Target, STAS/SEC14 domain-containing protein from Povalibacter: MPFDISQHPDYFVLRLTGTLVGEDLENVARAVQELEDAGPLLNRVTDLTGIELLNVAFPEVQTLADRRRSRHFARPVKSALLAHKPLHIGYARMFQSLNDNPFLQVRLVKSMDEALHWFSE

Starting binder, a 71-residue minibinder: MAKLTEEQQKRIFEKVKEKNPEIPDEEMEEYKEFIDKMFNGFSPPKIISDEYEDKMVKVLAKVVKEMYKDR

Predicted structure:
Amino acid sequence: MPFDISQHPDYFVLRLTGTLVGEDLENVARAVQELEDAGPLLNRVTDLTGIELLNVAFPEVQTLADRRRSRHFARPVKSALLAHKPLHIGYARMFQSLNDNPFLQVRLVKSMDEALHWFSE
Amino acid sequence: MAKLTEEQQKRIFEKVKEKNPEIPDEEMEEYKEFIDKMFNGFSPPKIISDEYEDKMVKVLAKVVKEMYKDR
């Protein structure tokens, strides 16, 4: 699996690695939904820095955003997207731009420290 | 999965460029790699409407503008 979820007491880290296609993002979304259904609603970091190749196009990003739009969150959730490389930043900004779920706050961050600082606000 | 036609790709890219006149042509060519990836993954025989094309242009133009600001 080209992803891993590390759970901490107050947040989780979803780390993407290697080569991903649209089906991999569907699997990630399913895993995150299962985690959300099984426990407390946590802020999260999506770590894009380990991605070598992301073969995902506009329709696939739109589908992912639509899936998250249809999720009901009982309270606001902070979703930090960690990216350094231009192509990863492009995808992060695309997801941010396509997100219209008012309870899902999406922000691009440059470090884990930035994400954790944001979560404490 | 199908790729948009060359004419659609050219049209979308030029419109994204027009919405970002502050970005030098050299930089727009660097972002073209990202934009080109967006043209794949369409399910045939899906016909891209003018409305959908306008949505792609609007989103991609904003993303490219922010990539330029973030560099």
């Amino acid at each position: 699996m080209p992803f891993d979820i590390s759970q901490h007491p107050d947040y989780f880290v979803l780390r993407l690695t290697g080569t991903l296609v649209g089906e991999d993002l569907e699997n990630v979304a399913r895993a995150v939904q299962e985690l959300e259904d099984a426990g407390p609603l946590l802020n999260r970091v999506t770590d894009l820095t380990g991605i070598e190749l992301l073969n995902v196009a506009f329709p696939e990003v739109q589908t992912l955003a639509d899936r998250r739009r249809s999720r009901h969150f009982a309270r606001p959730v902070k979703s930090a997207l960690l990216a350094h490389k231009p192509l990863h930043i492009g995808y992060a900004r695309m997801f941010q731009s396509l997100n219209d779920n008012p309870f899902l706050q999406v922000r691009l961050v440059k470090s884990m420290d930035e994400a954790l600082h944001w979560f404490s606000e | 999965m199908a790729k948009l036609t060359e004419e659609q790709q050219k049209r979308i890219f030029e419109k994204v460029k027009e919405k970002n006149p502050e970005i030098p042509d050299e930089e727009m060519e660097e972002y073209k790699e990202f934009i080109d990836k967006m043209f794949n993954g369409f399910s045939p025989p899906k016909i891209i409407s003018d409305e959908y094309e306008d949505k792609m242009v609007k989103v991609l133009a904003k993303v490219v503008k922010e990539m330029y600001k973030d560099r």

The structures here are computed models, and the effects on binding are estimates drawn from them; none of it has been tested by experiment.

## Trial 1: F42->L and M67->D

The starting design is the best design so far, and two mutations go into it together. F42 sits in the loop after the binder's helix 2 and rests against the target's P59. M67, on helix 3, lies against the target's G90. F42->L swaps an aromatic ring for a smaller greasy side chain, while M67->D puts a negative charge in place of a greasy one.

Carrying F42->L and M67->D, the binder is predicted to bind far worse than the best design so far, so neither mutation is kept. The model finds no reliable placement for this variant, so there are no new contacts to read. A charge where methionine made a greasy contact is a plausible cause, but the pair was changed together and the blame can't be divided.

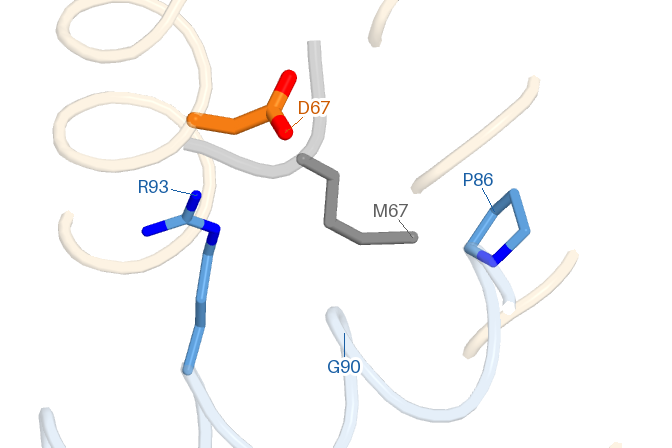
Close-up of M67->D, with the old side chain in gray, the new one in orange, and the target's P86, G90 and R93 in blue. Throughout, dashed lines are the polar contacts of just the one model drawn; the text goes by what most predictions agree on, which may be fewer bonds.

## Trial 2: F34->R and D70->E

F34, on helix 2, packs against the target's L87, G90 and Y91. D70, near the end of helix 3, forms a salt bridge with the target's R93. F34->R trades an aromatic ring for a long, positively charged chain. D70->E keeps the negative charge and lengthens the side chain.

The F34->R, D70->E variant should bind the target much less tightly than the best design so far, according to the prediction. The starting design stays in place. Again the modelled complex is too uncertain to show what replaces the old contacts. Arginine is a poor match for the greasy surface that F34 covers, which may explain the loss, though this trial alone can't clear D70->E.

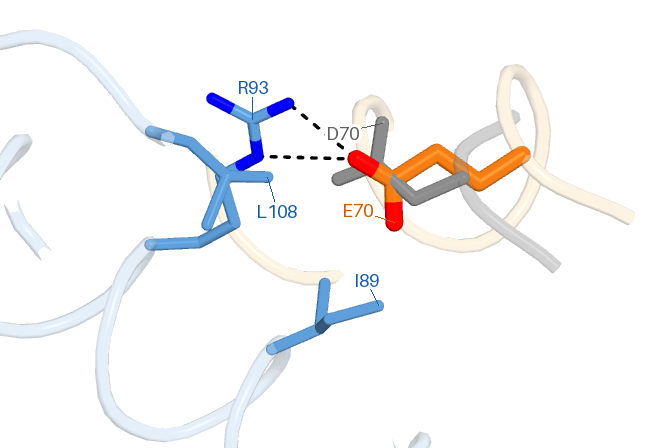
Close-up of D70->E, showing the target's I89, R93 and L108.

## Trial 3: N40->S and F42->M

N40 lies in the loop and makes only slight contact with the target's A57 and P59. F42 is the loop residue resting on P59. N40->S shortens a polar side chain, and F42->M replaces the ring with a flexible greasy chain.

Entry note: the N40->S, F42->M variant of this binder is predicted to bind the target about as tightly as the best design so far. With no gain, the starting design remains the reference. M42 still packs on P59, and S40 keeps a faint touch on A57. Elsewhere, the binder's F34 now also reaches M94, and its K37 hydrogen-bonds to N55. The preserved greasy contact at P59 fits the unchanged prediction.

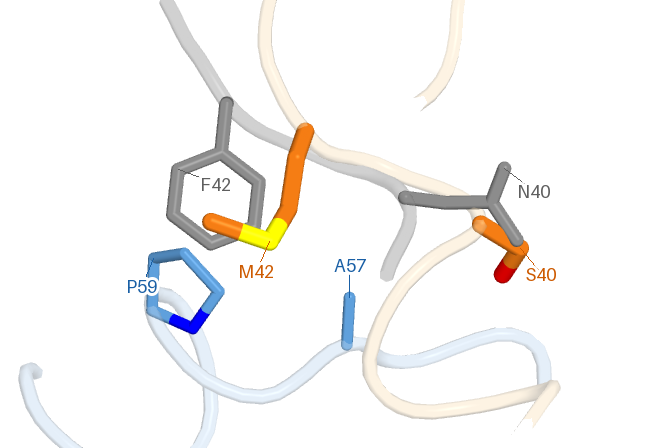
Close-up of N40->S and F42->M beside the target's A57 and P59.

## Trial 4: F42->W and V63->I

F42 is changed again, this time to the larger aromatic tryptophan. V63, on helix 3, packs against the target's G90, R93 and M94; V63->I makes that side chain slightly bigger while keeping it greasy.

Relative to the best design so far, F42->W with V63->I seems, by prediction, to disfavor complex formation with the target strongly. Both mutations are dropped. No dependable pose emerges. Both changes add bulk, so crowding is one possible reason, but neither mutation can be singled out.

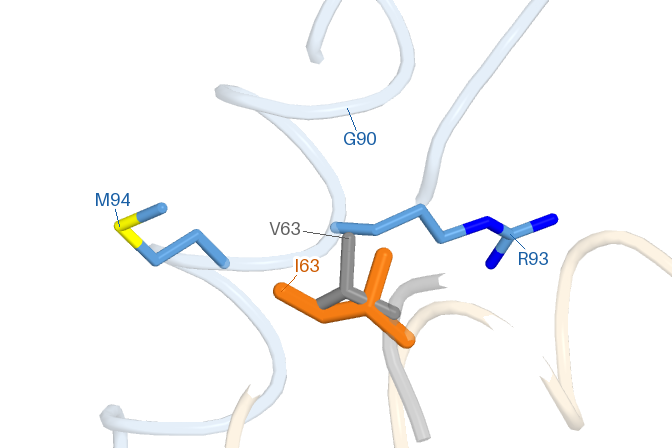
Close-up of V63->I, with the target's G90, R93 and M94 drawn.

## Trial 5: M56->Q

M56 sits on helix 3 and packs against the target's F58. M56->Q is a single mutation, replacing a greasy side chain with an uncharged polar one of similar length.

Mutant: M56->Q; predicted classification: strongly affinity-reducing. The starting design is still the best so far. The model can't place this variant with confidence, so what Q56 does is unknown. The likely reason is polarity: glutamine offers the aromatic ring of F58 a less greasy partner than methionine does.

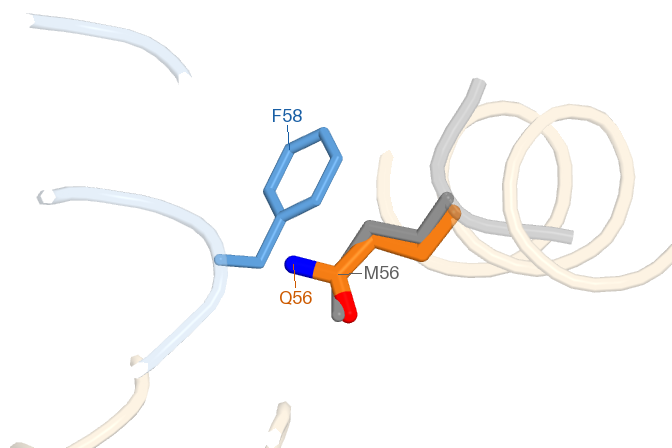
Close-up of M56->Q next to the target's F58.

## Trial 6: M38->I and M56->W

M38, on helix 2, packs against the target's A57, F58, Y91 and M94, and its backbone hydrogen-bonds to the backbone of F58. M56 is the helix 3 residue packed on F58. M38->I brings in a branched greasy side chain, and M56->W a large aromatic one.

Carrying M38->I and M56->W, the binder is expected to bind far worse than the best design so far, and it is set aside. Its pose is too uncertain to read. Both new side chains are greasy, so loss of greasiness is not an obvious explanation; a change of shape may matter, and the two effects remain tangled.

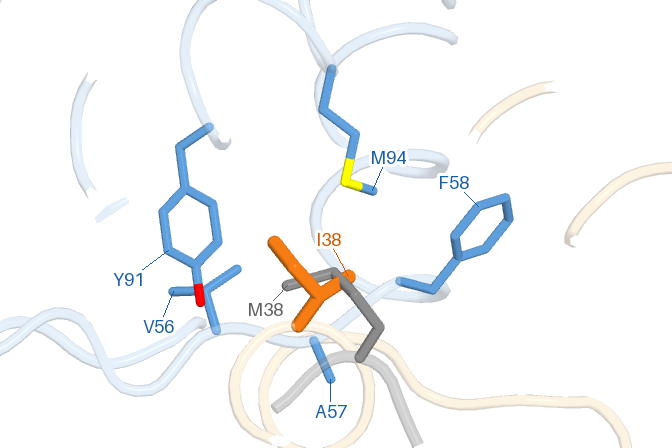
Close-up of M38->I, the variant laid onto the earlier design's pose, with the target's V56, A57, F58, Y91 and M94.

## Trial 7: F42->Y and E66->D

F42->Y adds a hydroxyl to the ring that rests on P59. E66, on helix 3, packs against the target's R93 and forms a salt bridge with it. E66->D keeps the charge on a shorter side chain.

The F42->Y, E66->D variant should bind the target as well as the best design so far, in the model's estimate. That is no improvement, so the starting design carries on. Y42 now only grazes P59 and E60, and D66 still packs on R93 but without the salt bridge. The binder's F34 and V59 both pick up contact with M94, which may offset those losses.

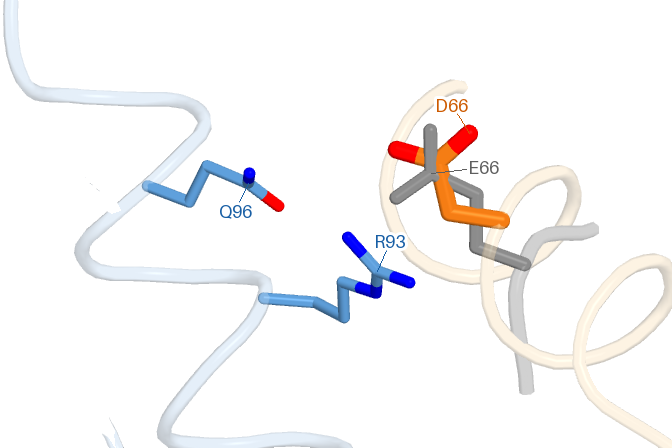
Close-up of E66->D, with the target's R93 and Q96.

## Trial 8: D70->E

D70->E returns, now alone. In the starting design, D70 forms a salt bridge with the target's R93.

Entry note: the D70->E variant of this binder is predicted to bind the target more tightly than the best design so far. It becomes the new best, and E70 is carried forward. E70 packs on I89 and forms its salt bridge with K110 instead of R93. The binder's F34 and V59 gain contact with M94, and the K37 side chain hydrogen-bonds to the backbone of L54. The extra length of glutamate probably helps it meet K110's positive charge. This result also shifts suspicion for Trial 2 onto F34->R.

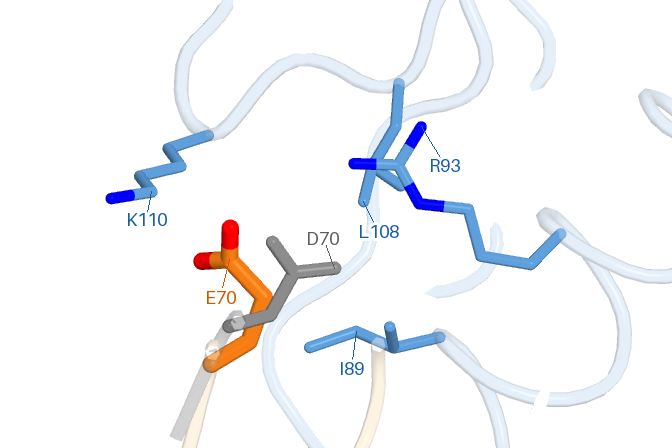
Close-up of D70->E, with the target's I89, R93, L108 and K110.

## Trial 9: E66->R

With E70 in place, E66 still packs against R93 and holds a salt bridge with it. E66->R reverses the charge at this helix 3 position.

Relative to the best design so far, E66->R seems to disfavor complex formation with the target, by prediction. The mutation is not kept. R66 packs on R93 and Q96 and hydrogen-bonds to Q96, but it also places one positive charge close to another. That repulsion, in place of a salt bridge, is the likely cost. Several other contacts go too, including F42 on P59 and Y52 on F58.

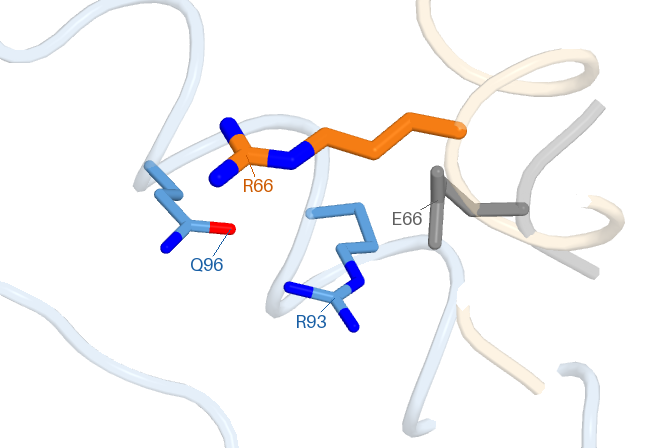
Close-up of E66->R, with the target's R93 and Q96.

## Trial 10: F42->M

F42->M is now tried without N40->S, in the design that carries E70. F42 again rests on P59.

Mutant: F42->M; predicted classification: strongly affinity-reducing. The E70 design stays the best so far. M42 still packs on P59, so the local contact doesn't explain the drop. Elsewhere, E66 gives up its salt bridge with R93 while E70 takes one up, V59 loses M94, and K37 loses its hydrogen bond to the backbone of L54. Why the same mutation looked harmless in Trial 3 remains unclear.

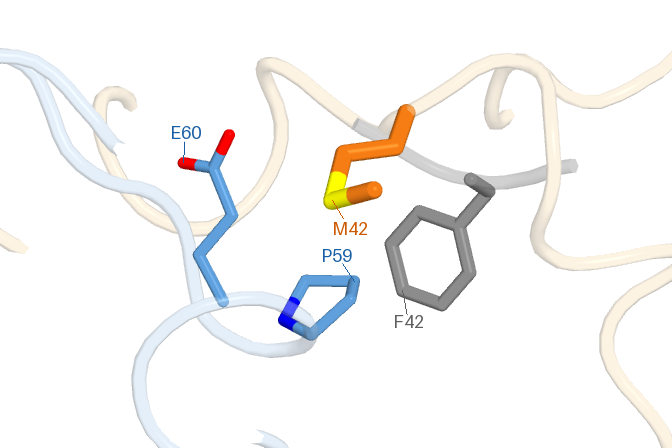
Close-up of F42->M, with the target's P59 and E60.

## Trial 11: F34->L

In the best design so far, F34 packs against the target's L87, G90, Y91 and M94. F34->L keeps the position greasy but removes the ring.

Carrying F34->L, the binder is predicted to bind far worse than the best design so far, which is left unchanged. L34 touches only L87, and the whole pose shifts. M38 gains G90 but loses A57 and F58. The smaller, non-aromatic side chain probably covers too little of this surface.

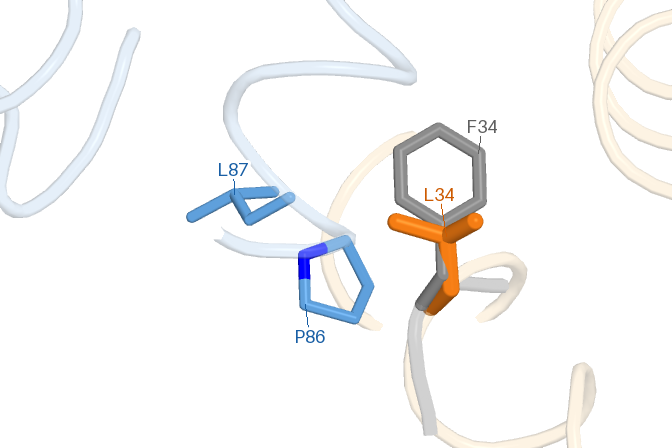
Close-up of F34->L, the old binder laid onto the new pose, with the target's P86 and L87.

## Trial 12: F42->Y

F42->Y appears on its own, without E66->D and with E70 present. F42 packs on P59 beforehand.

The F42->Y variant should bind the target much less tightly than the best design so far, the model suggests. F42 is retained. Y42 has no lasting contact with the target, and the binder's L60 comes away from F58. The added hydroxyl may suit the greasy spot by P59 poorly, though Trial 7 tolerated it alongside E66->D.

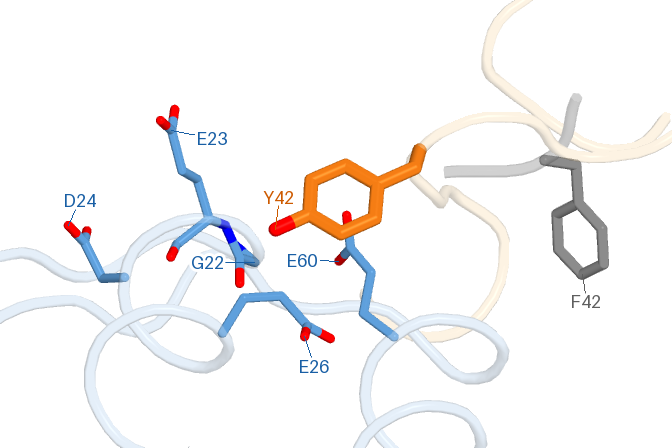
Close-up of F42->Y, the old binder laid onto the new pose, with the target's G22, E23, D24, E26 and E60.

## Trial 13: V63->Q

V63 packs on the target's G90, R93 and M94 from helix 3. V63->Q makes this side chain longer and polar.

Entry note: the V63->Q variant of this binder is predicted to bind the target far less tightly than the best design so far. Valine stays. The modelled placement isn't trustworthy enough to list new contacts. A polar side chain in a largely greasy contact is the likely problem.

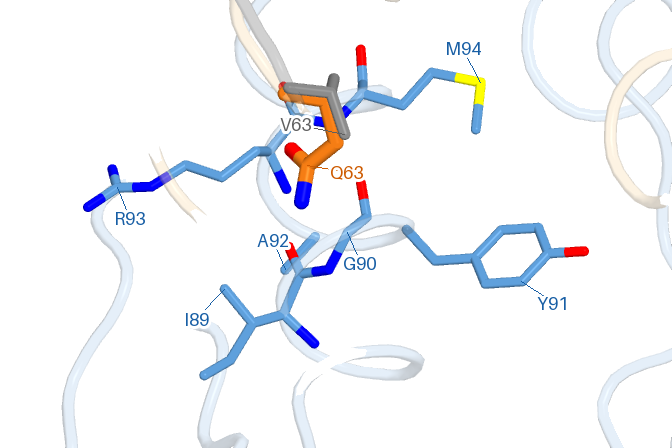
Close-up of V63->Q, the variant laid onto the earlier design's pose, with the target's I89, G90, Y91, A92, R93 and M94.

## Trial 14: M38->Q and K62->I

M38 packs on A57, F58, Y91 and M94, with its backbone hydrogen-bonded to that of F58. K62, on helix 3, only brushes S97. M38->Q introduces a polar side chain, and K62->I replaces a positive charge with a greasy group.

Relative to the best design so far, M38->Q with K62->I seems, by prediction, to favor complex formation with the target. Both mutations are carried forward in a new best design. The Q38 side chain hydrogen-bonds to the backbone of F58 and to Y91, while still packing on Y91 and M94. I62 packs on R93. Glutamine's ability to hydrogen-bond may help, as may removing a positive charge near R93; the pair doesn't show which matters more.

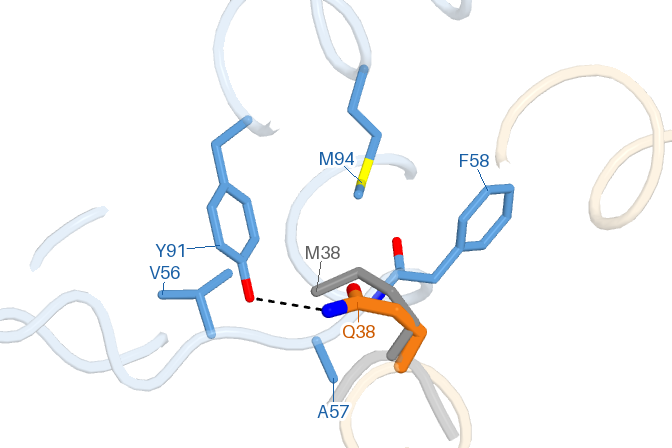
Close-up of M38->Q, with the target's V56, A57, F58, Y91 and M94.

## Trial 15: E66->R

E66->R is tested again, now with Q38 and I62 present. E66 packs on I89 and R93 and keeps its salt bridge with R93.

Mutant: E66->R; predicted classification: strongly affinity-reducing. The best design so far keeps its glutamate. R66 packs on R93 but sets like charges side by side, the same likely fault as in Trial 9. The binder also loses Q38 on Y91, L60 on F58 and M67 on L87.

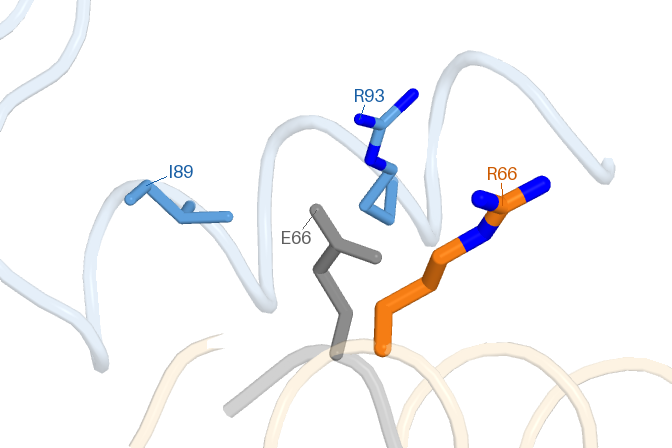
Close-up of E66->R, with the target's I89 and R93.

## Trial 16: Q38->V

Q38 hydrogen-bonds through its side chain to the backbone of F58 and to Y91, and packs on Y91 and M94. Q38->V replaces it with a short greasy side chain.

Carrying Q38->V, the binder is expected to bind far worse than the best design so far. Q38 stays. No pose can be trusted here, but valine's side chain can't form hydrogen bonds, so losing those two is the likely reason.

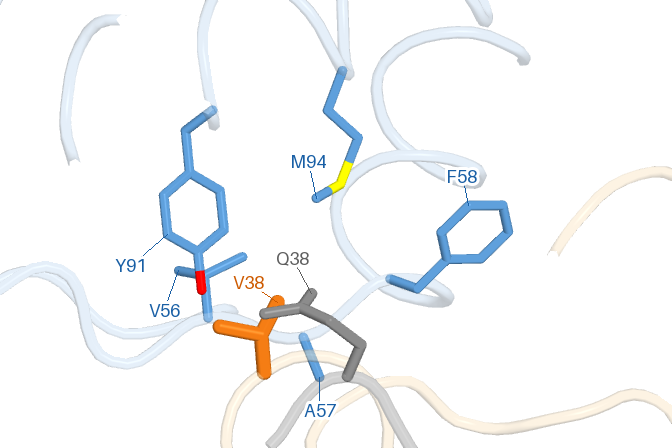
Close-up of Q38->V, the variant laid onto the earlier design's pose, with the target's V56, A57, F58, Y91 and M94.

## Trial 17: K37->H and I62->Y

K37, on helix 2, packs on N55 and hydrogen-bonds through its side chain to the backbone of L54. I62 packs on R93. K37->H exchanges a long, charged chain for a compact ring, and I62->Y exchanges a greasy side chain for an aromatic one.

The K37->H, I62->Y variant should bind the target more tightly than the best design so far, by the model's estimate. It takes over as the new best, with both mutations carried forward. H37 still packs on N55 and now hydrogen-bonds to the backbone of V56; Y62 still packs on R93. An aromatic ring can pair well with arginine's positive charge, which may contribute, but the two mutations aren't separated.

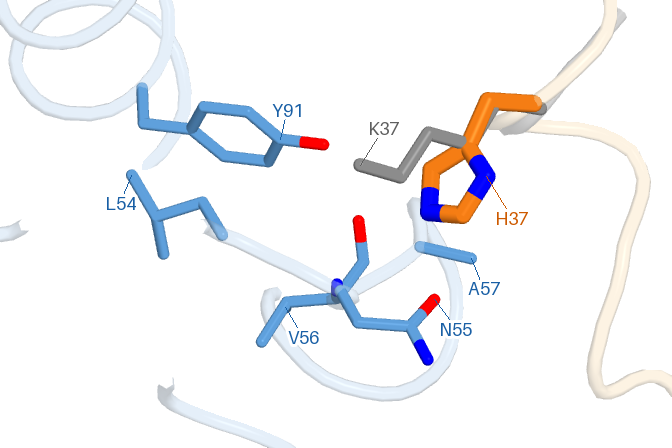
Close-up of K37->H, with the target's L54, N55, V56, A57 and Y91.

## Trial 18: F42->G and Y52->K

F42 packs on P59, and Y52, on helix 3, packs on F58. F42->G removes the side chain altogether, and Y52->K replaces an aromatic ring with a charged chain.

Entry note: the F42->G, Y52->K variant of this binder is predicted to bind the target far less tightly than the best design so far. Neither mutation is kept. The model offers no settled pose. Together the changes remove two aromatic rings that touched the target, a likely cause, but their shares can't be told apart.

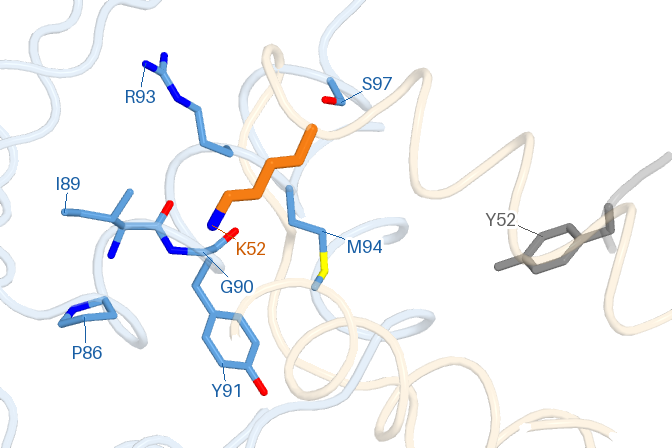
Close-up of Y52->K, the variant laid onto the earlier design's pose, with the target's P86, I89, G90, Y91, R93, M94 and S97.

## The best design overall

The best design overall is the one from Trial 17. It differs from the start by K37->H, M38->Q, K62->Y and D70->E, and is predicted to bind far better than the starting design.

Final binder: MAKLTEEQQKRIFEKVKEKNPEIPDEEMEEYKEFIDHQFNGFSPPKIISDEYEDKMVKVLAYVVKEMYKER

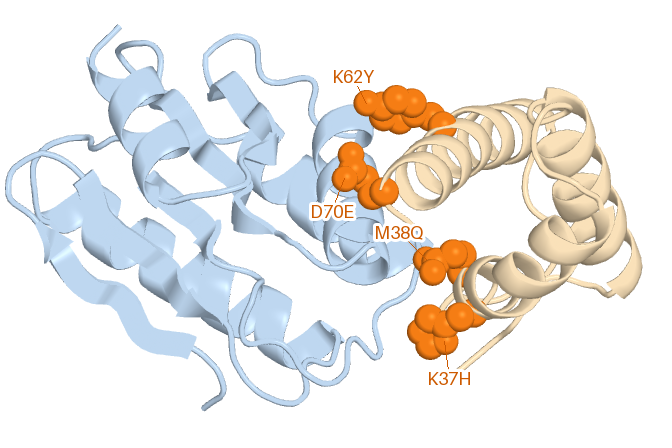
The whole final complex, with the target in pale blue, the binder in pale orange, and the side chains that differ from the start as orange spheres.

## What this target wants from a binder

The predictions favor a binder that covers a greasy surface with helices 2 and 3 and places negative charge beside the target's basic residues.

The greasy part centers on the target's F58, L87, G90, Y91 and M94. Position 34 favors phenylalanine: leucine alone is much worse, and arginine fails in a pair whose other member later helps. Position 56 favors methionine over glutamine, and position 63 favors valine over glutamine. Larger side chains at 56 and 63 were tried only in failing pairs, so their own effects are open. Y52, K55, V59 and L60 complete this contact in the final model; of these, only Y52 was changed, and only together with F42.

Position 42, against P59, is best left as phenylalanine. No replacement improves the prediction, though methionine and tyrosine look neutral in pairs in the starting design.

Position 38 shows that a greasy neighborhood can still welcome a polar side chain if it finds hydrogen-bonding partners. Glutamine reaches the backbone of F58 and Y91, and changing it to valine is strongly unfavorable. Histidine at 37 also reaches a backbone, that of V56, but its benefit isn't separated from that of Y62.

Around R93 and K110, charge is the guide. Position 66 needs an acid: arginine is unfavorable both times, while aspartate is tolerated in a pair. Position 70 favors glutamate over aspartate. At 62, isoleucine and then tyrosine pack on R93 in favored pairs.

What to avoid, then, is positive charge facing R93, polar side chains that replace greasy contacts without clear partners, and the loss of F34's ring.